Q: The target is a RelE/StbE replicon stabilization toxin from Alphaproteobacteria, with this sequence: MKVIFSNVARRGLKRMPVTDRVAIVSKLERFAADGTGDVIKLVGEPRFRLRHGVWRAVFELVDDVYVVRIAHRKDIYR

The starting nanobody, numbered sequentially along its chain, is: QVQLQESGGGLVQAGGSLRLSCAASGNILGKTTTGWYRQAPGKEREFVAAIYTGGGTDYADSVKGRFTISRDNAKNTVYLQMNSLKPEDTAVYYCASLMNDYWGQGTQVTVSS

Predicted structure:
């Protein structure tokens, strides 16, 4: 599986400190490769959430990891 | 197991240039974010630059405009072009994939004034 970022997710990445940005992308890549990581399935929707420190990435799984948005945990709303 | 190997370090005068290379033993560098990190004696290792799988890049503020990271997928190699070098750039430079905790052995860069 590959990791694909929406425009919203790309803007979220740019708001992060660079070291957190590199780390969360690397964690998404690991999840895409072997399914491991701090990931939960969101209740009532076809989406998942990956955690890195205070940051959250929301993504969908179809053929690839499609990252919908990335934000600080205080800002990550539907 | 994938191994990463840096090369291209050396001694250079301030204002000079070096190009570092990071070669991987497996076809991994196009499939993962690859970063350059450096560690000076007595200091913590610090982020320098990263190249993402989609080709986007990021840099530490201290090297923006002077360093350029790039990737050649055919050669399975990532490069760091370092221009306008300063004595404060003196460090051991490591390439890494944080996804798998893969790190090279490091290559020494020494910038004399």
């Amino acid at each position: 599986m590959k990791v694909i970022f929406s425009n919203v997710a790309r803007r979220g990445l740019k708001r992060m400190p660079v070291t957190d940005r590199v780390a969360i992308v690397s964690k998404l890549e690991r999840f895409a490769a072997d399914g491991t990581g701090d990931v939960i399935k969101l209740v009532g929707e076809p989406r998942f959430r990956l955690r890195h420190g205070v940051w959250r990435a929301v993504f969908e799984l179809v053929d690839d990891v499609y990252v919908v948005r990335i934000a600080h945990r205080k800002d990550i709303y539907r | 197991q994938v191994q990463l190997q840096e090369s291209g370090g050396g001694l250079v005068q301030a204002g000079g240039s070096l190009r570092l290379s990071c070669a991987a033993s497996g076809n991994i560098l196009g499939k993962t974010t690859t970063g350059w990190y450096r560690q000076a004696p007595g200091k913590e290792r610090e982020f320098v630059a990263a190249i993402y799988t989609g080709g986007g890049t990021d840099y530490a503020d201290s090297v923006k405009g002077r360093f350029t990271i790039s990737r050649d997928n055919a050669k399975n190699t990532v490069y760091l072009q370092m221009n306008s070098l300063k004595p404060e750039d003196t460090a051991v430079y490591y390439c890494a994939s944080l996804m798998n905790d893969y790190w090279g052995q490091g290559t020494q860069v020494t910038v004399s004034s």

A: Every structure and binding outcome here is a computed prediction, with nothing measured.

Q: The first step makes Y52L and D58K in the binder's CDR2, and L98S in CDR3. What happens?

A: Y52 rests on the target's V22 and V25, D58 touches its V18 and forms a salt bridge with its R21, and L98 grazes its V22 and S26. Predicted binding is greatly reduced, and no reliable pose emerges. Lysine facing arginine could turn attraction into repulsion, though any of the mutations may contribute.

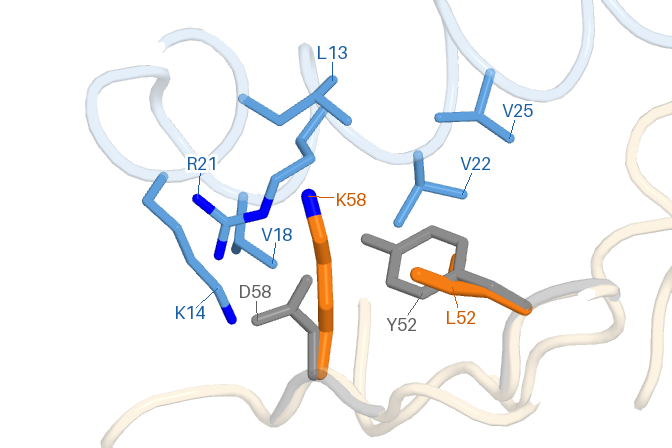
D58K and Y52L on the earlier pose near target V18, R21, V22 and V25, with old side chains gray, new ones orange and target residues blue. In every panel, a dashed line is a polar contact in that particular model; the text goes by what most predictions agree on, which may be fewer bonds.

Q: What about T33D in CDR1, T53D in CDR2 and M99I in CDR3?

A: T33 hydrogen-bonds to the target's E29, including through the backbone. T53 brushes the same glutamate, and M99 lies against both it and the target's R30. This variant comes out far behind in the prediction, with its placement uncertain. Two new acids near a glutamate plausibly repel it, but M99I may also matter.

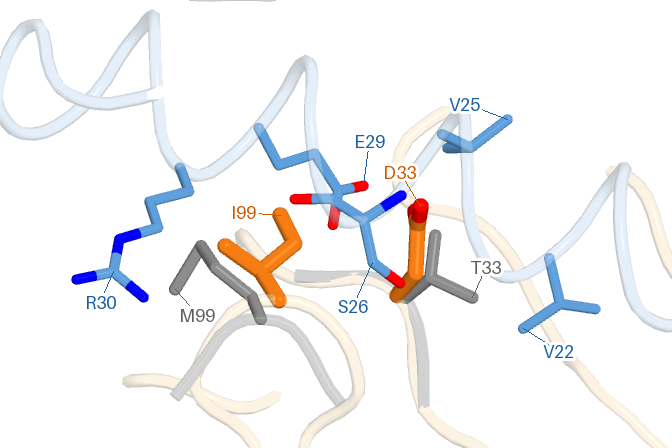
M99I and T33D on the earlier pose, near target S26, E29 and R30.

Q: And T32I in CDR1, with D58E and M99Y?

A: T32 only skims target E29, while D58 pairs with target R21 and M99 covers E29 and R30. The trio is predicted to bind worse and has no dependable pose. Each side chain grows, so crowding is possible, but the cause cannot be isolated.

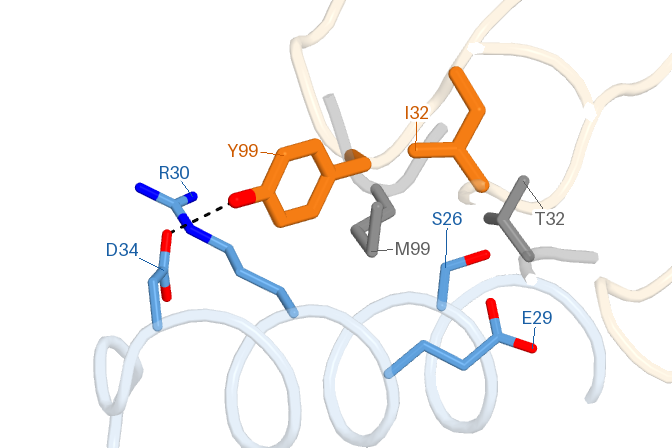
M99Y and T32I near target S26, E29, R30 and D34.

Q: How does T32A fare alone?

A: It trims the threonine that skims target E29. Predicted binding is improved, and this becomes the working design. Alanine touches E29 just as lightly, so the contacts do not explain the gain.

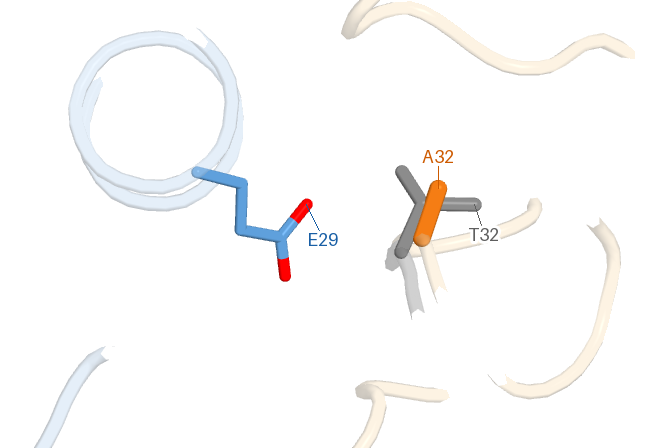
T32A beside target E29.

Q: What does M99K do?

A: The methionine lies along target E29 and R30. With lysine, predicted binding is essentially unchanged, and the working design keeps M99. Lysine preserves both contacts and adds a backbone hydrogen bond to R30. Its long, flexible chain probably stands in for methionine's.

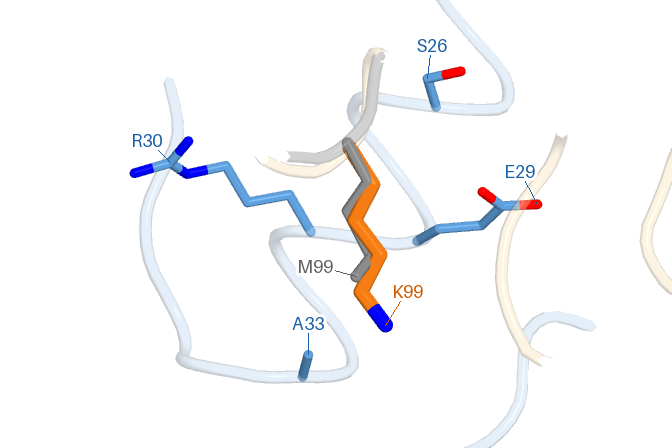
M99K near target S26, E29, R30 and A33.

Q: And M99T?

A: This shortens the same side chain over target E29 and R30, and it is expected to hurt. Yet threonine keeps both contacts, hydrogen-bonds to E29 and makes a backbone hydrogen bond to R30, while binder T53 gains a hydrogen bond to E29. Perhaps a short, branched residue covers this surface less well than methionine or lysine. More hydrogen bonds need not mean better predicted binding.

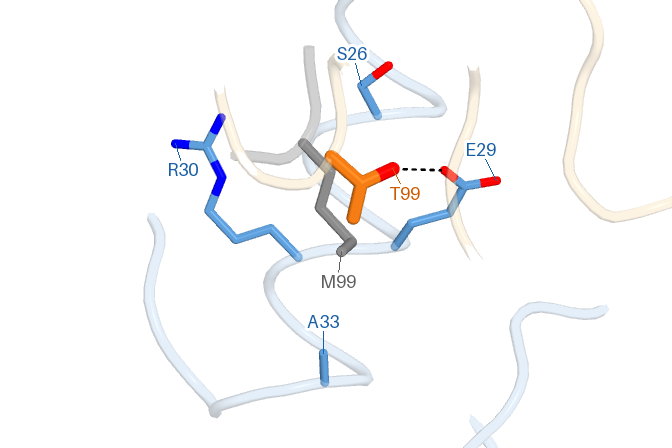
M99T near target S26, E29, R30 and A33.

Q: Next door, what is the effect of L98F?

A: The leucine makes only glancing contact with target V22 and S26. The mutant is inferior by the score. F98 forms a backbone hydrogen bond to target R30, but binder M99 loses its packing against E29 and R30. The ring may shift CDR3 at its neighbor's expense.

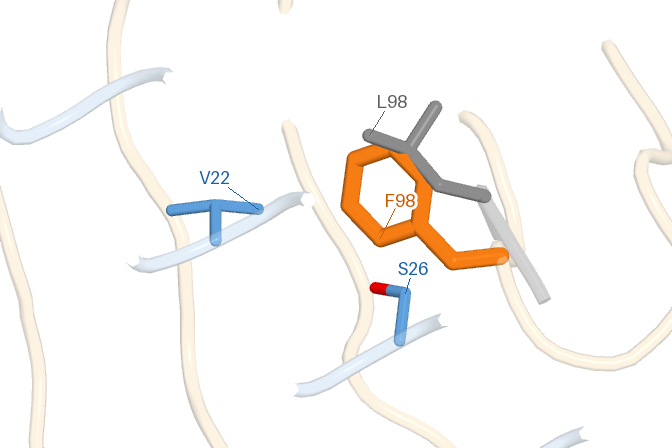
L98F near target V22 and S26.

Q: What about Y59L in CDR2?

A: Y59 just reaches target V18. The prediction stays about level, and the working design is unaltered. Leucine makes no persistent target contact, which suggests that the tyrosine's light touch contributes little.

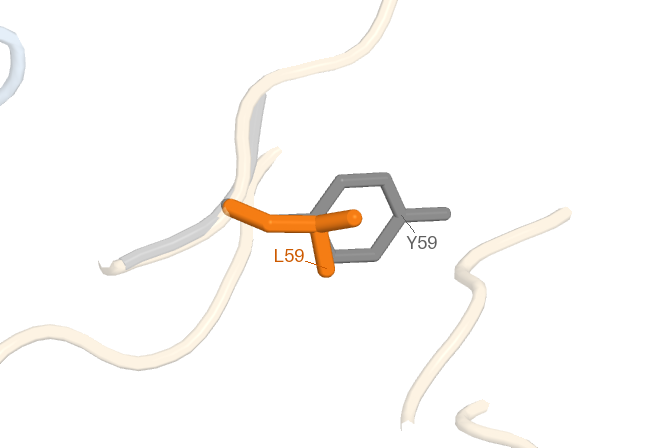
Y59L, with no target residue close enough to be drawn.

Q: How does Y52I compare with the working design?

A: It replaces the ring lying on target V22 and V25. The variant is predicted to bind far worse, and the model cannot place it reliably. Isoleucine is hydrophobic, but it may lack the reach and flat face needed to cover both valines.

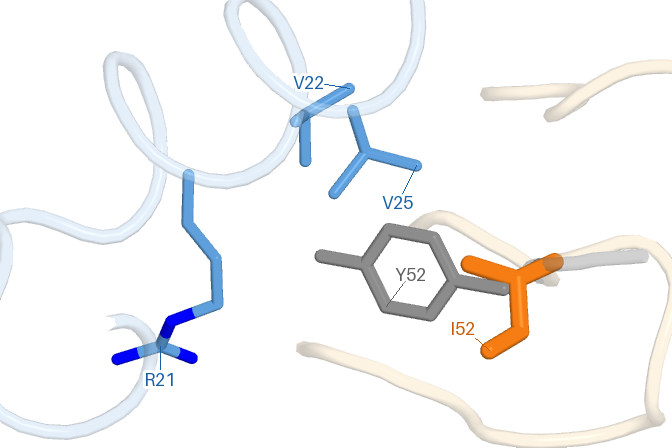
Y52I on the earlier pose, near target R21, V22 and V25.

Q: And D58V?

A: In the working design, D58 nestles against target V18 and R21 and salt-bridges to that arginine. Predicted binding drops sharply, leaving no trustworthy pose. Valine is similar in size but uncharged, so losing the charge pair is the likely cause.

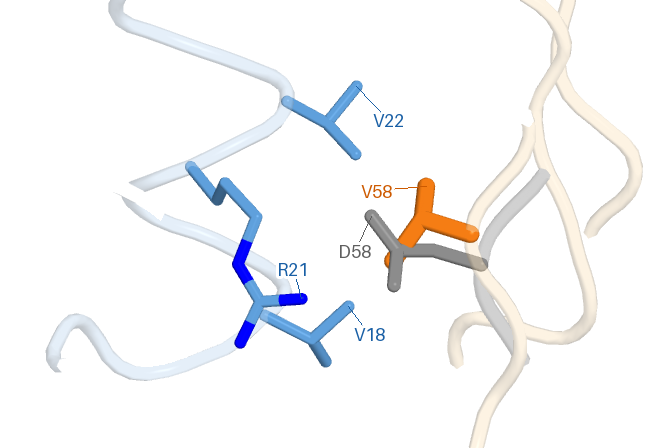
D58V near target V18, R21 and V22.

Q: What if that position takes leucine, D58L?

A: The same contacts with target V18 and R21 are at stake. This too comes out far behind in the prediction, without a settled pose. Leucine resembles aspartate in shape more closely than valine does, which strengthens the inference that charge matters here.

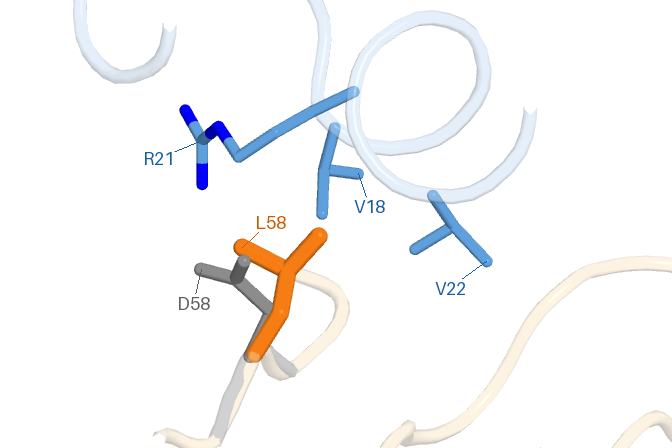
D58L on the earlier pose, near target V18, R21 and V22.

Q: What does D101N in CDR3 do?

A: D101 has no lasting contact with the target. The mutation is expected to help, and it joins T32A in the working design. Asparagine makes no lasting contact either. Removing a negative charge might affect the loop's shape or longer-range electrostatics, but the contacts offer no explanation.

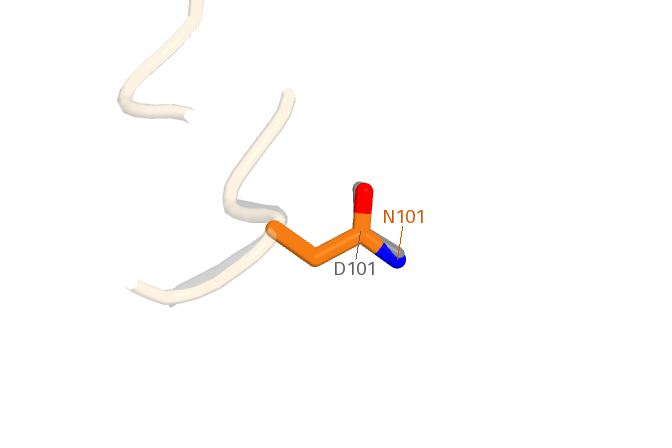
D101N, with no target residue close enough to be drawn.

Q: And Y52E?

A: Here the tyrosine over target V22 and V25 gives way to an acid. The result is far inferior by the score, and its pose is uncertain. A charge is a poor match for two valines. Since isoleucine also fares badly, loss of the ring may be the common cause.

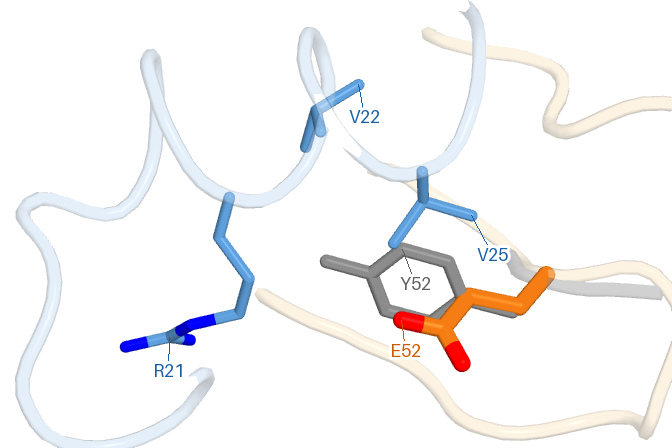
Y52E on the earlier pose, near target R21, V22 and V25.

Q: How do A32G, T33A and A50P fare together?

A: A32 grazes target E29, T33 hydrogen-bonds to it, and A50 in CDR2 sits against target V22. Predicted binding is much reduced, with no convincing placement. Alanine removes T33's hydroxyl, glycine loosens the backbone and proline may distort a strand, so there are several possible causes.

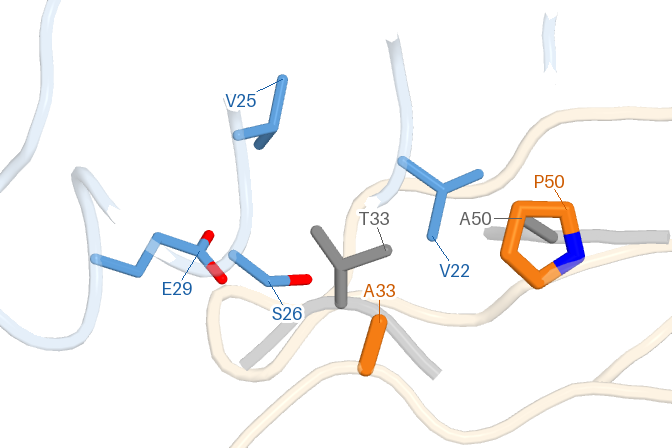
T33A and A50P near target V22, V25, S26 and E29.

Q: What about A32F, Y52F and T53G?

A: A32 and T53 both touch target E29 lightly, and Y52 covers target V22 and V25. The combination is predicted to bind far worse. F52 still covers the valines, F32 presses on target E29 and A33, and G53 makes a backbone hydrogen bond to E29. Binder M99 gains a backbone hydrogen bond to target S26 but loses its packing against E29. That rearrangement may be costly, though no single mutation can be blamed.

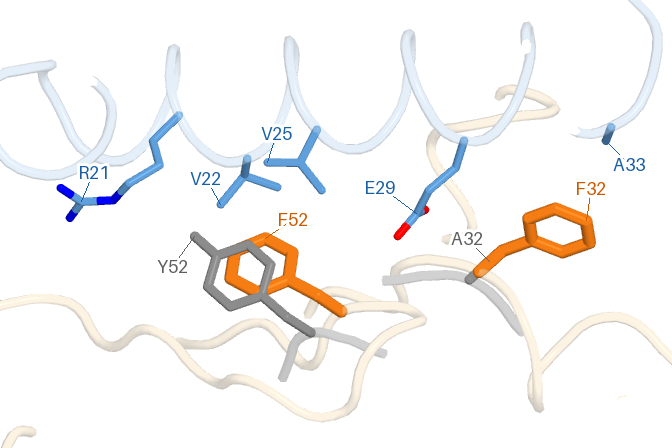
Y52F and A32F near target R21, V22, V25, E29 and A33.

Q: And L29F in CDR1, with T53I and G54E in CDR2?

A: The binder's L29 and G54 make no persistent target contact, while T53 brushes target E29. This variant comes out ahead in the prediction and becomes the working design. I53 now packs against E29, whereas F29 and E54 remain without steady contacts. Isoleucine may fit along the glutamate's carbon chain, but the credit belongs to the three mutations together.

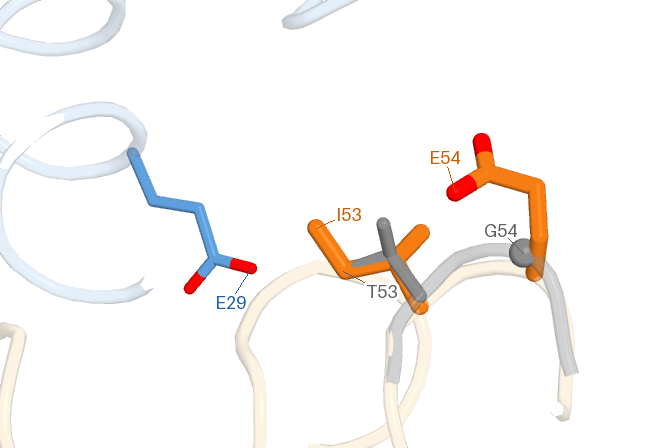
T53I and G54E beside target E29.

Q: Which design is best overall?

A: The one carrying L29F, T32A, T53I, G54E and D101N. It is predicted to bind far better than the start, and its interface is modelled with confidence. Its sequence is: QVQLQESGGGLVQAGGSLRLSCAASGNIFGKATTGWYRQAPGKEREFVAAIYIEGGTDYADSVKGRFTISRDNAKNTVYLQMNSLKPEDTAVYYCASLMNNYWGQGTQVTVSS

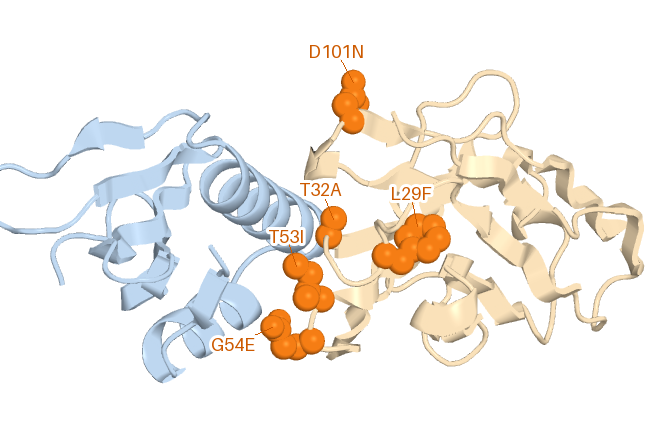
The final complex, with the target pale blue, the binder pale orange and side chains that differ from the start as orange spheres.

Q: What does this target want from a binder?

A: The predictions favor a binder that covers the target's helical surface from V18 to R30 with its central contacts intact. On the hydrophobic part, the binder's framework F47 meets target V18, T19 and V22, the small A50 meets V22, and Y52 spans V22 and V25. F47 is never varied, but single mutations support keeping tyrosine at 52 and aspartate at 58, opposite target R21.

Around target E29, the favored design has T33 for hydrogen bonds and I53 for packing, although neither position is tested alone. Binder position 99 appears to suit a long, flexible side chain such as methionine or lysine, lying across target E29 and R30. At the margins, the predictions prefer alanine to threonine at 32 and asparagine to aspartate at 101.

They disfavor isoleucine or glutamate at 52, hydrophobic replacements at 58, phenylalanine at 98 and threonine at 99. With less certainty, they also warn against new acids at 33 and 53, close to target E29.